A nanobody against a fungal luciferase domain-containing protein

The binder covers a surface of loops and helices on a luciferase domain-containing protein from Sordariomycetes, where hydrophobic side chains lie among charged ones. All structures and binding outcomes here are computed, not measured.

Target: MSTAGGYATALVAAASATLLLVAYRDYRAYIALGPHGLPDTLWGWYTQLKLSRYARKDTTVPAPYDIEAEKERYGPHATESFLQDSSSLRQLRRGVRPTIPGFVAPQRQLSALASPEMKEQMNDFLRALVAANPAVLQHELSVLEGLVPAVQLKSHLGVAARPVFLKATKGEMIHVHPPDGSTHLTLSLADSRSVIEQGWGQRHRLSGGLLGWGYTLVYAPRDEREFDVWKGLVWAAARYCCAGIQELKHP

Starting nanobody: QVQLQESGGGLVAAGGSLRLSCAASGNIDFFHDLGWYRQAPGKERELVASIYIFGGKLYADSVKGRFTISRDNAKNTVYLAMASLKPEDTAVYYCAAENLLADSPRYSGGGYIDYWGQGTQVTVSS

A model of the two together, with the target as the first chain:
Amino acid sequence: MSTAGGYATALVAAASATLLLVAYRDYRAYIALGPHGLPDTLWGWYTQLKLSRYARKDTTVPAPYDIEAEKERYGPHATESFLQDSSSLRQLRRGVRPTIPGFVAPQRQLSALASPEMKEQMNDFLRALVAANPAVLQHELSVLEGLVPAVQLKSHLGVAARPVFLKATKGEMIHVHPPDGSTHLTLSLADSRSVIEQGWGQRHRLSGGLLGWGYTLVYAPRDEREFDVWKGLVWAAARYCCAGIQELKHP
Amino acid sequence: QVQLQESGGGLVAAGGSLRLSCAASGNIDFFHDLGWYRQAPGKERELVASIYIFGGKLYADSVKGRFTISRDNAKNTVYLAMASLKPEDTAVYYCAAENLLADSPRYSGGGYIDYWGQGTQVTVSS
Repeated sequence: MSTAGGYATALVAAASATLLLVAYRDYRAYIALGPHGLPDTLWGWYTQLKLSRYARKDTTVPAPYDIEAEKERYGPHATESFLQDSSSLRQLRRGVRPTIPGFVAPQRQLSALASPEMKEQMNDFLRALVAANPAVLQHELSVLEGLVPAVQLKSHLGVAARPVFLKATKGEMIHVHPPDGSTHLTLSLADSRSVIEQGWGQRHRLSGGLLGWGYTLVYAPRDEREFDVWKGLVWAAARYCCAGIQELKHP
Repeated sequence: QVQLQESGGGLVAAGGSLRLSCAASGNIDFFHDLGWYRQAPGKERELVASIYIFGGKLYADSVKGRFTISRDNAKNTVYLAMASLKPEDTAVYYCAAENLLADSPRYSGGGYIDYWGQGTQVTVSS
């Protein structure tokens, strides 16, 4: 082997070792997020990597799509705001966006977490929402996450009652993440754009692909003001998801 | 190509239990949900239970609390544990692989089951 060939072999070995170290650190970061729908194993980590083919990175861009091309698929309410009189959302979220690792799954918030007391208030609100609307809503284990309850369309309404933007989630519209207090929910295109513009959330990496464009992560509320914003967003999501079915009763 | 092979059906008395298995031959993609459907005589085929690739589970209201779906990822096998069986559970049970891409807004062409099993008869006597 020539001296030039020896240098090339050493460079390839160094690059390979660097890539293995980067992969190992990424895997450890994935495991550190704790249980979610995918396993805390190499299999789960590799599965979420494979999902990158169907994933986006522009999750903080308010509307990275052509609204005219998308709105017909989402039905007549897609460009409607369900945040009727919420002055709270018109205020920017204070501070920088929370740290969200770039995994396709799980999507979790690592900074600016909700307190345990705040999470209990959030779950109380979801239970009250479902209790006020038992004909159309249910609060059952998440189809997406498996380990947490989620607000869903009542299962006996059937598949035909599901709007197109809830087909990929099998009628699920809202769930809260126990570790951090962030929330996945489905908003109208108008409201999803506003949430992202004002810094209250970001899209999932699968939004606009495997999931609808309105599938949005709302950041964990840190105080009562942010909890009021969060309640408004949950209400808007529920009203949007049920707009073609039934007018909802506020909890 | 993928083939789904059901097993575990049979005749059982009301209140009894059965465990159905569905083994996939070949490579089922990670974007398939696996599930169980059933068709009783004179009725349409209905979803019984499904398990998402992400680990979430979905049950028909008529079977909640009595049936449990589970998946062995290493064997690409899905199970349906059926307890407290009733005569109205009598049906042919089908394993199915539902394509998540068919339901996605970007890739949707309507609902689509890529693969069906042959079915296994479950009969619950009164």

Numbering is sequential along each chain. Residues belong to the binder unless identified as the target's. Each mutant is made from and compared with the best design so far, and only improvements carry forward.

In the starting design, Phe54 in CDR2 packs against target Leu38, Leu51 and Leu206, and Arg106 in CDR3 against target Gly209. Is binding lower or higher after p.Phe54Leu + p.Arg106Tyr?

Prediction: Lower. Leu54 keeps a backbone hydrogen bond to target Leu38 but loses the packing, and Tyr106 finds no steady partner. Leucine may be too small for this hydrophobic patch.

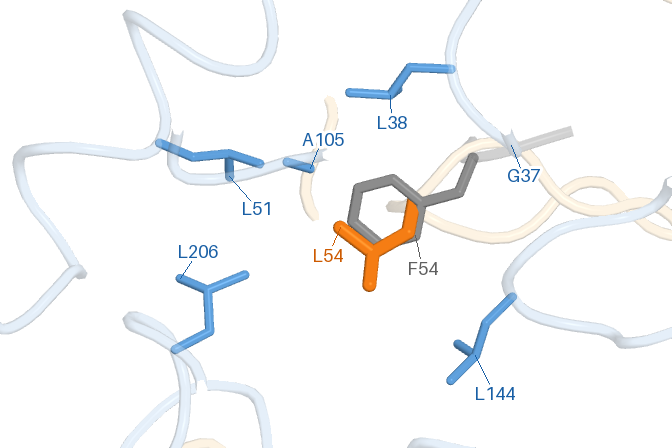
The p.Phe54Leu site with target Leu38, Leu51 and Leu206, showing the old side chain in gray, the new in orange and the target in blue. These views use one predicted model apiece and draw its polar contacts as dashes; the description keeps to bonds found in a majority of the models.

Gly55 in CDR2 grazes target Gly37. In CDR3, Ser104 hydrogen-bonds to target Gly209's backbone and packs on target Leu210, while Arg106 meets target Gly209. Does p.Gly55Thr + p.Ser104Lys + p.Arg106Glu outperform the starting design?

Prediction: No, it underperforms. Thr55 gains a hydrogen bond and packing around target Gly37, but Lys104 and Glu106 make only glancing contact. The binder shifts, and losing the backbone hydrogen bonds of Phe54 and Gly56 may outweigh the gains.

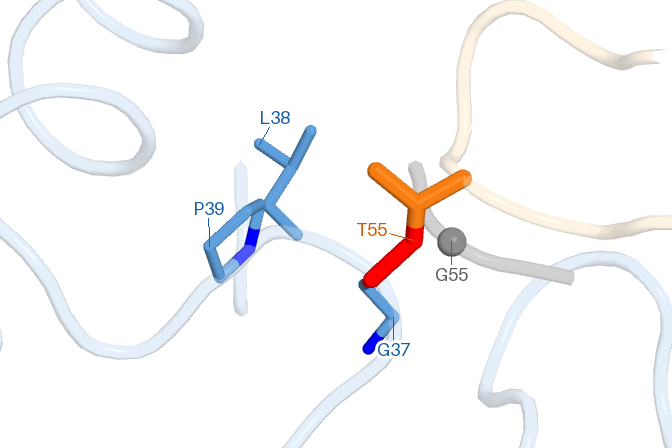
The p.Gly55Thr site with target Gly37, Leu38 and Pro39.

Leu101 in CDR3 rests on target Tyr54 and Leu210, and Arg106 on target Gly209. Does p.Leu101Thr + p.Arg106Tyr bind more tightly or more loosely?

Prediction: Neither; it binds about as well. Thr101 only brushes target Leu210, and Tyr106 has no lasting contact. Both old side chains seem dispensable here, which points toward position 54 in the first mutant.

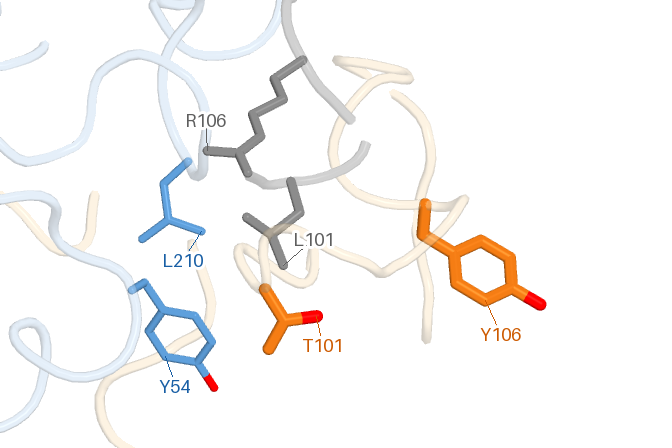
The p.Leu101Thr + p.Arg106Tyr mutant, overlaid with the previous binder, near target Tyr54 and Leu210.

Tyr52 in CDR2 packs on target Val143, Leu144 and Lys170 and hydrogen-bonds to target Ala168's backbone; Ser104 contacts target Gly209 and Leu210. Is p.Tyr52Ser + p.Ser104Ala likely to improve, impair or maintain binding?

Prediction: It likely improves binding, and becomes the best design so far. Both positions lose contacts, leaving the gain without a clear explanation. Removing the tyrosine ring may help Phe54 reach target Leu144, which it now packs against.

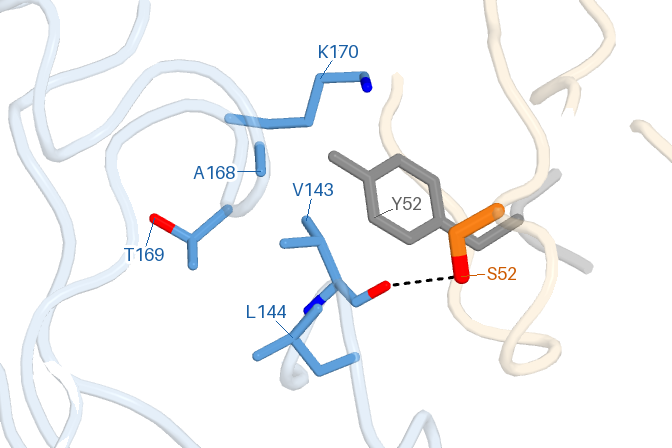
The p.Tyr52Ser site with target Val143, Leu144, Ala168 and Lys170.

Lys57 in CDR2 skims target Ser142 and Val143; Asp103 in CDR3 has no steady partner. Claim: p.Lys57Ala + p.Asp103Leu makes a better binder. Agree or disagree?

Prediction: Agree, and both replacements carry forward. Ala57 remains peripheral, while Leu103 packs on target Lys167 and Ala168. The binder shifts, bringing Ala104 onto target Leu210 and Pro105 onto target Tyr74. Leucine plausibly suits alanine's methyl group and lysine's hydrocarbon stem, though neither replacement is tested alone.

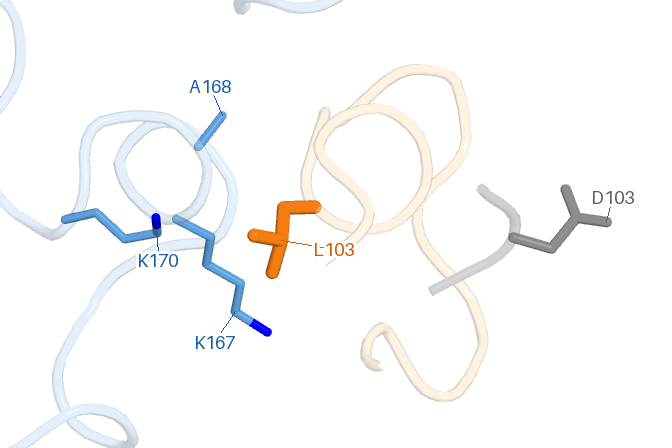
The p.Asp103Leu site, overlaid with the previous binder, near target Lys167, Ala168 and Lys170.

Arg106 now forms a salt bridge with target Glu70, while Tyr112 in CDR3 holds no steady contact. Does p.Arg106Lys + p.Tyr112Phe bind less or more avidly?

Prediction: Less avidly. Lys106 loses the bridge and Phe112 gains nothing. The binder moves, separating Leu103 from target Lys167 and Ala104 from target Leu210, which may explain the decline.

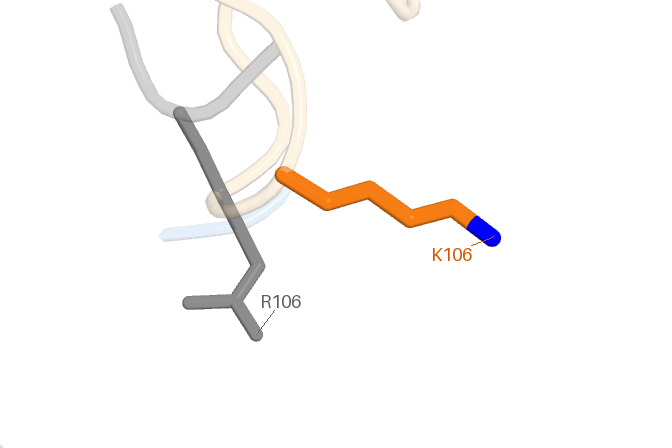
The p.Arg106Lys site, overlaid with the previous binder, with no target residue close enough to draw.

Phe30 in CDR1 packs on target Lys50, and Tyr112 remains unpartnered. Is binding lower or higher after p.Phe30Leu + p.Tyr112Phe?

Prediction: Lower. Leu30 contacts target Lys50 and Leu51, and Phe112 reaches target Lys167. However, the binder shifts and Leu103 and Ala104 lose their previous packing partners, possibly costing more than the new contacts supply.

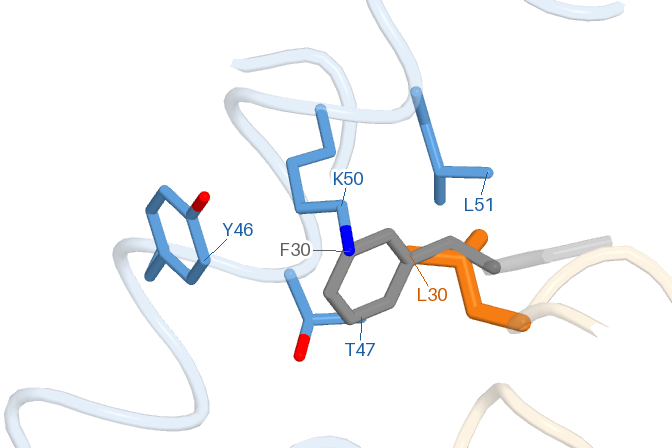
The p.Phe30Leu site with target Thr47, Lys50 and Leu51.

Leu58 in CDR2 lies against target Val143, and Ala104 against target Leu210. Does p.Leu58Lys + p.Ala104Trp outperform the best design so far?

Prediction: No, it underperforms. Trp104 packs widely, including on target Tyr74, Val164 and Phe165, but Pro105 loses the first two. Lys58 brings positive charge near target Arg162. Crowding, repulsion or both could be responsible.

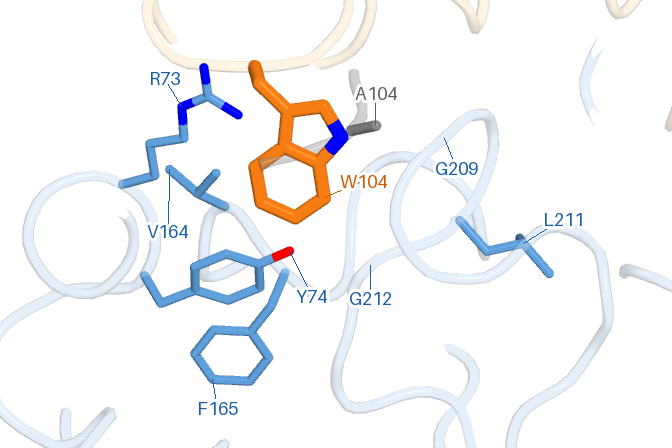
The p.Ala104Trp site, overlaid with the previous binder, near target Tyr74, Val164, Phe165 and Leu211.

Ile53 in CDR2 lightly touches target Leu38, Thr47 and Leu51; Asn99 and Tyr112 in CDR3 lack steady partners. Does p.Ile53Val + p.Asn99Asp + p.Tyr112Glu bind more tightly or more loosely?

Prediction: More loosely. The shorter Val53 grazes only target Leu38, and neither new acid finds a partner. These small contact changes do not readily explain the result.

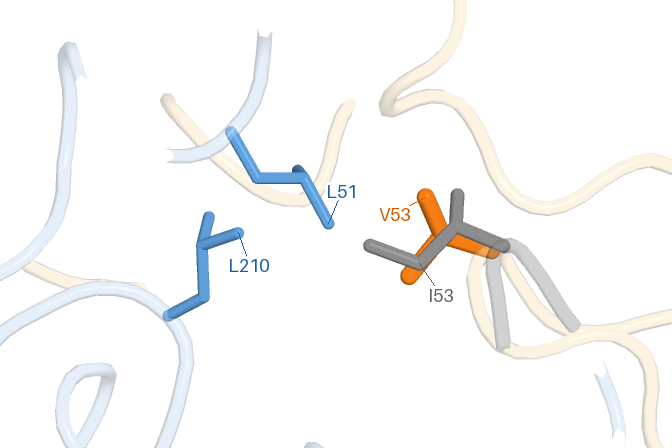
The p.Ile53Val site with target Leu51 and Leu210.

Phe31 in CDR1 packs on target Tyr54, and Glu98 in CDR3 forms a salt bridge with target Lys170. Is p.Phe31Ile + p.Glu98Trp likely to improve, impair or maintain binding?

Prediction: It likely impairs binding greatly. Ile31 still meets target Tyr54, but Trp98 makes no stable contact. Losing the charge pair is a plausible cause, and losing the ring at 31 may contribute.

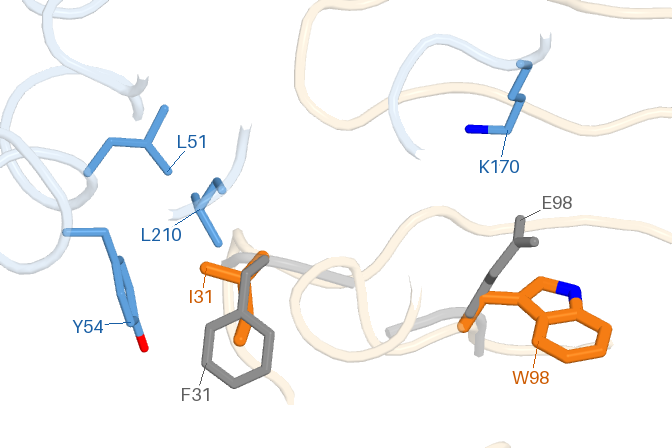
The p.Phe31Ile + p.Glu98Trp sites with target Tyr54, Lys170 and Leu210.

In CDR3, Leu101 packs on target Tyr54 and Leu210, Ala102 has no steady partner, and Ser108 brushes target Val164. Claim: p.Leu101Glu + p.Ala102Lys + p.Ser108Tyr makes a better binder. Agree or disagree?

Prediction: Agree, and all three carry forward. Glu101 retains target Leu210, Lys102 stays unpartnered, and Tyr108 packs on target Val164 and Lys167. The ring's broad surface may supply the gain, although its effect is not isolated.

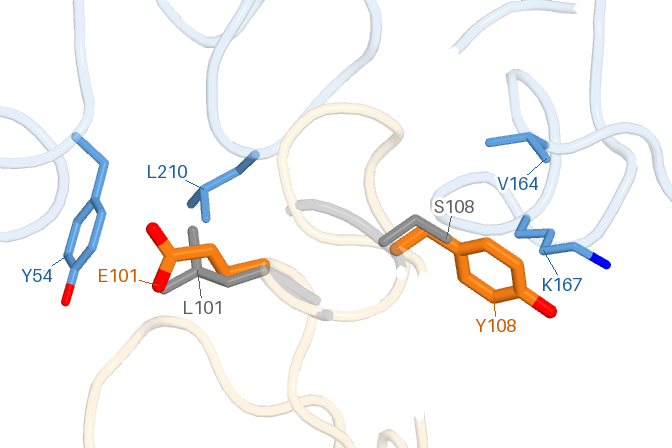
The p.Leu101Glu + p.Ser108Tyr sites with target Tyr54, Val164, Lys167 and Leu210.

Asp33 in CDR1 now forms a salt bridge with target Lys170, while Arg106 skims target Arg73, Gly208 and Gly209. Does p.Asp33Ser + p.Arg106Asp bind less or more avidly?

Prediction: Far less avidly. Neutral Ser33 cannot keep the bridge, Asp106 makes only faint contact, and Phe31 and Glu101 leave target Leu210. This again suggests that target Lys170 favors acidic partners.

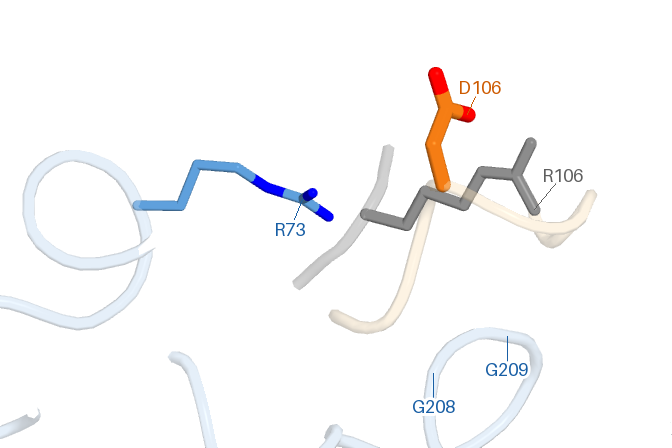
The p.Arg106Asp site with target Arg73, Gly208 and Gly209.

Phe54 packs on target Ala105, Leu144 and Leu206, Leu58 on target Val143 and Lys170, and Leu103 on target Lys167 and Ala168. Is binding lower or higher after p.Phe54Arg + p.Leu58His + p.Leu103Phe?

Prediction: Much lower. The model cannot place this mutant reliably, so its contacts are unknown. Burying charged arginine in a hydrophobic patch could be costly, but any of the three replacements may contribute.

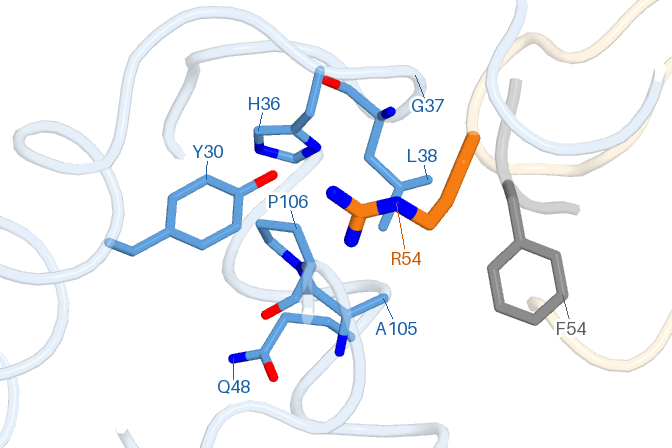
The p.Phe54Arg site, laid onto the earlier design's pose, near target Leu38, Gln48 and Ala105.

Ile53 now packs on target Leu51, Ala104 on target Leu210, and Tyr108 on target Val164 and Lys167. Does p.Ile53Val + p.Ala104Gly + p.Tyr108Glu outperform the best design so far?

Prediction: No, it underperforms. All three positions lose that packing. New salt bridges, from Glu108 to target Arg73 and Arg106 to target Glu70, apparently cannot compensate.

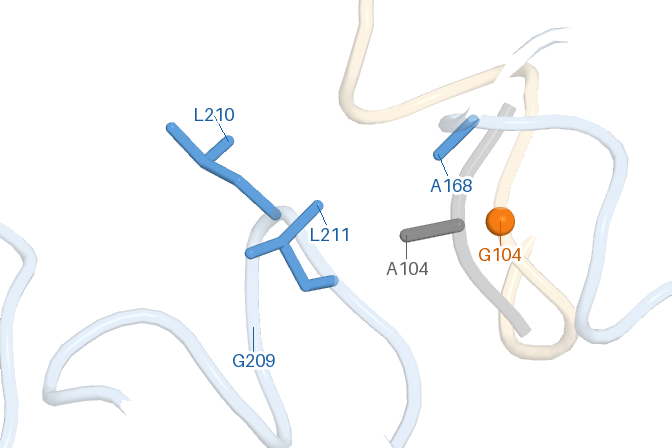
The p.Ala104Gly site with target Ala168, Gly209, Leu210 and Leu211.

Phe31 lies against target Tyr54 and Leu210, and Gly56 in CDR2 shares a backbone hydrogen bond with target Leu144. Does p.Phe31Asp + p.Gly56Thr bind more tightly or more loosely?

Prediction: Far more loosely. Asp31 keeps target Tyr54 but loses target Leu210. Thr56 hydrogen-bonds to target Leu144's backbone and packs on target Val143, while the binder shifts and Leu58 loses that valine. Charge beside a hydrophobic surface, or bulk replacing glycine, may be responsible.

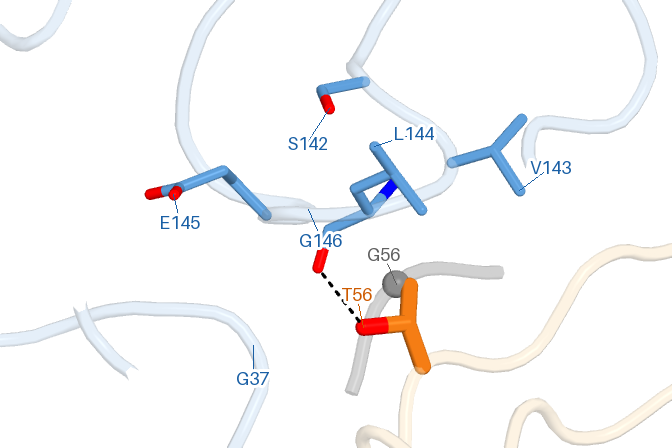
The p.Gly56Thr site with target Ser142, Val143 and Leu144.

The best design overall carries p.Tyr52Ser + p.Lys57Ala + p.Leu101Glu + p.Ala102Lys + p.Asp103Leu + p.Ser104Ala + p.Ser108Tyr. It is predicted to bind far better than the starting design, with a confidently modelled interface.

Final nanobody: QVQLQESGGGLVAAGGSLRLSCAASGNIDFFHDLGWYRQAPGKERELVASISIFGGALYADSVKGRFTISRDNAKNTVYLAMASLKPEDTAVYYCAAENLEKLAPRYYGGGYIDYWGQGTQVTVSS

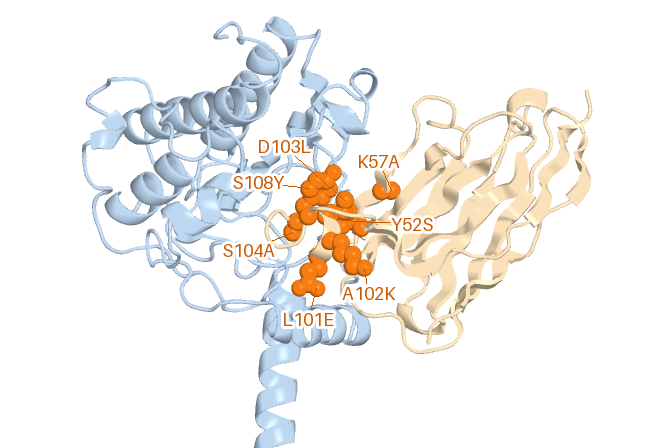
The final complex, with the target pale blue, the binder pale orange and side chains that differ from the start as orange spheres.

What does this target want? Since replacements come in groups, each preference is an inference. The predictions favor aromatic Phe31 against target Tyr54 and Leu210, aromatic Phe54 against target Leu144 and Leu206, and acidic Asp33 and Glu98 at target Lys170. They favor hydrophobic packing from Phe30, Ile53 and Leu58, and from Leu103, Pro105 and Tyr108 around target Val164 to Ala168. Small residues suit positions 52, 56 and 104, while 101 tolerates polar ones. They disfavor charge at 31, 54 or 58, removing either acid at target Lys170, and either bulk or glycine at 104, even when the mutant gains contacts.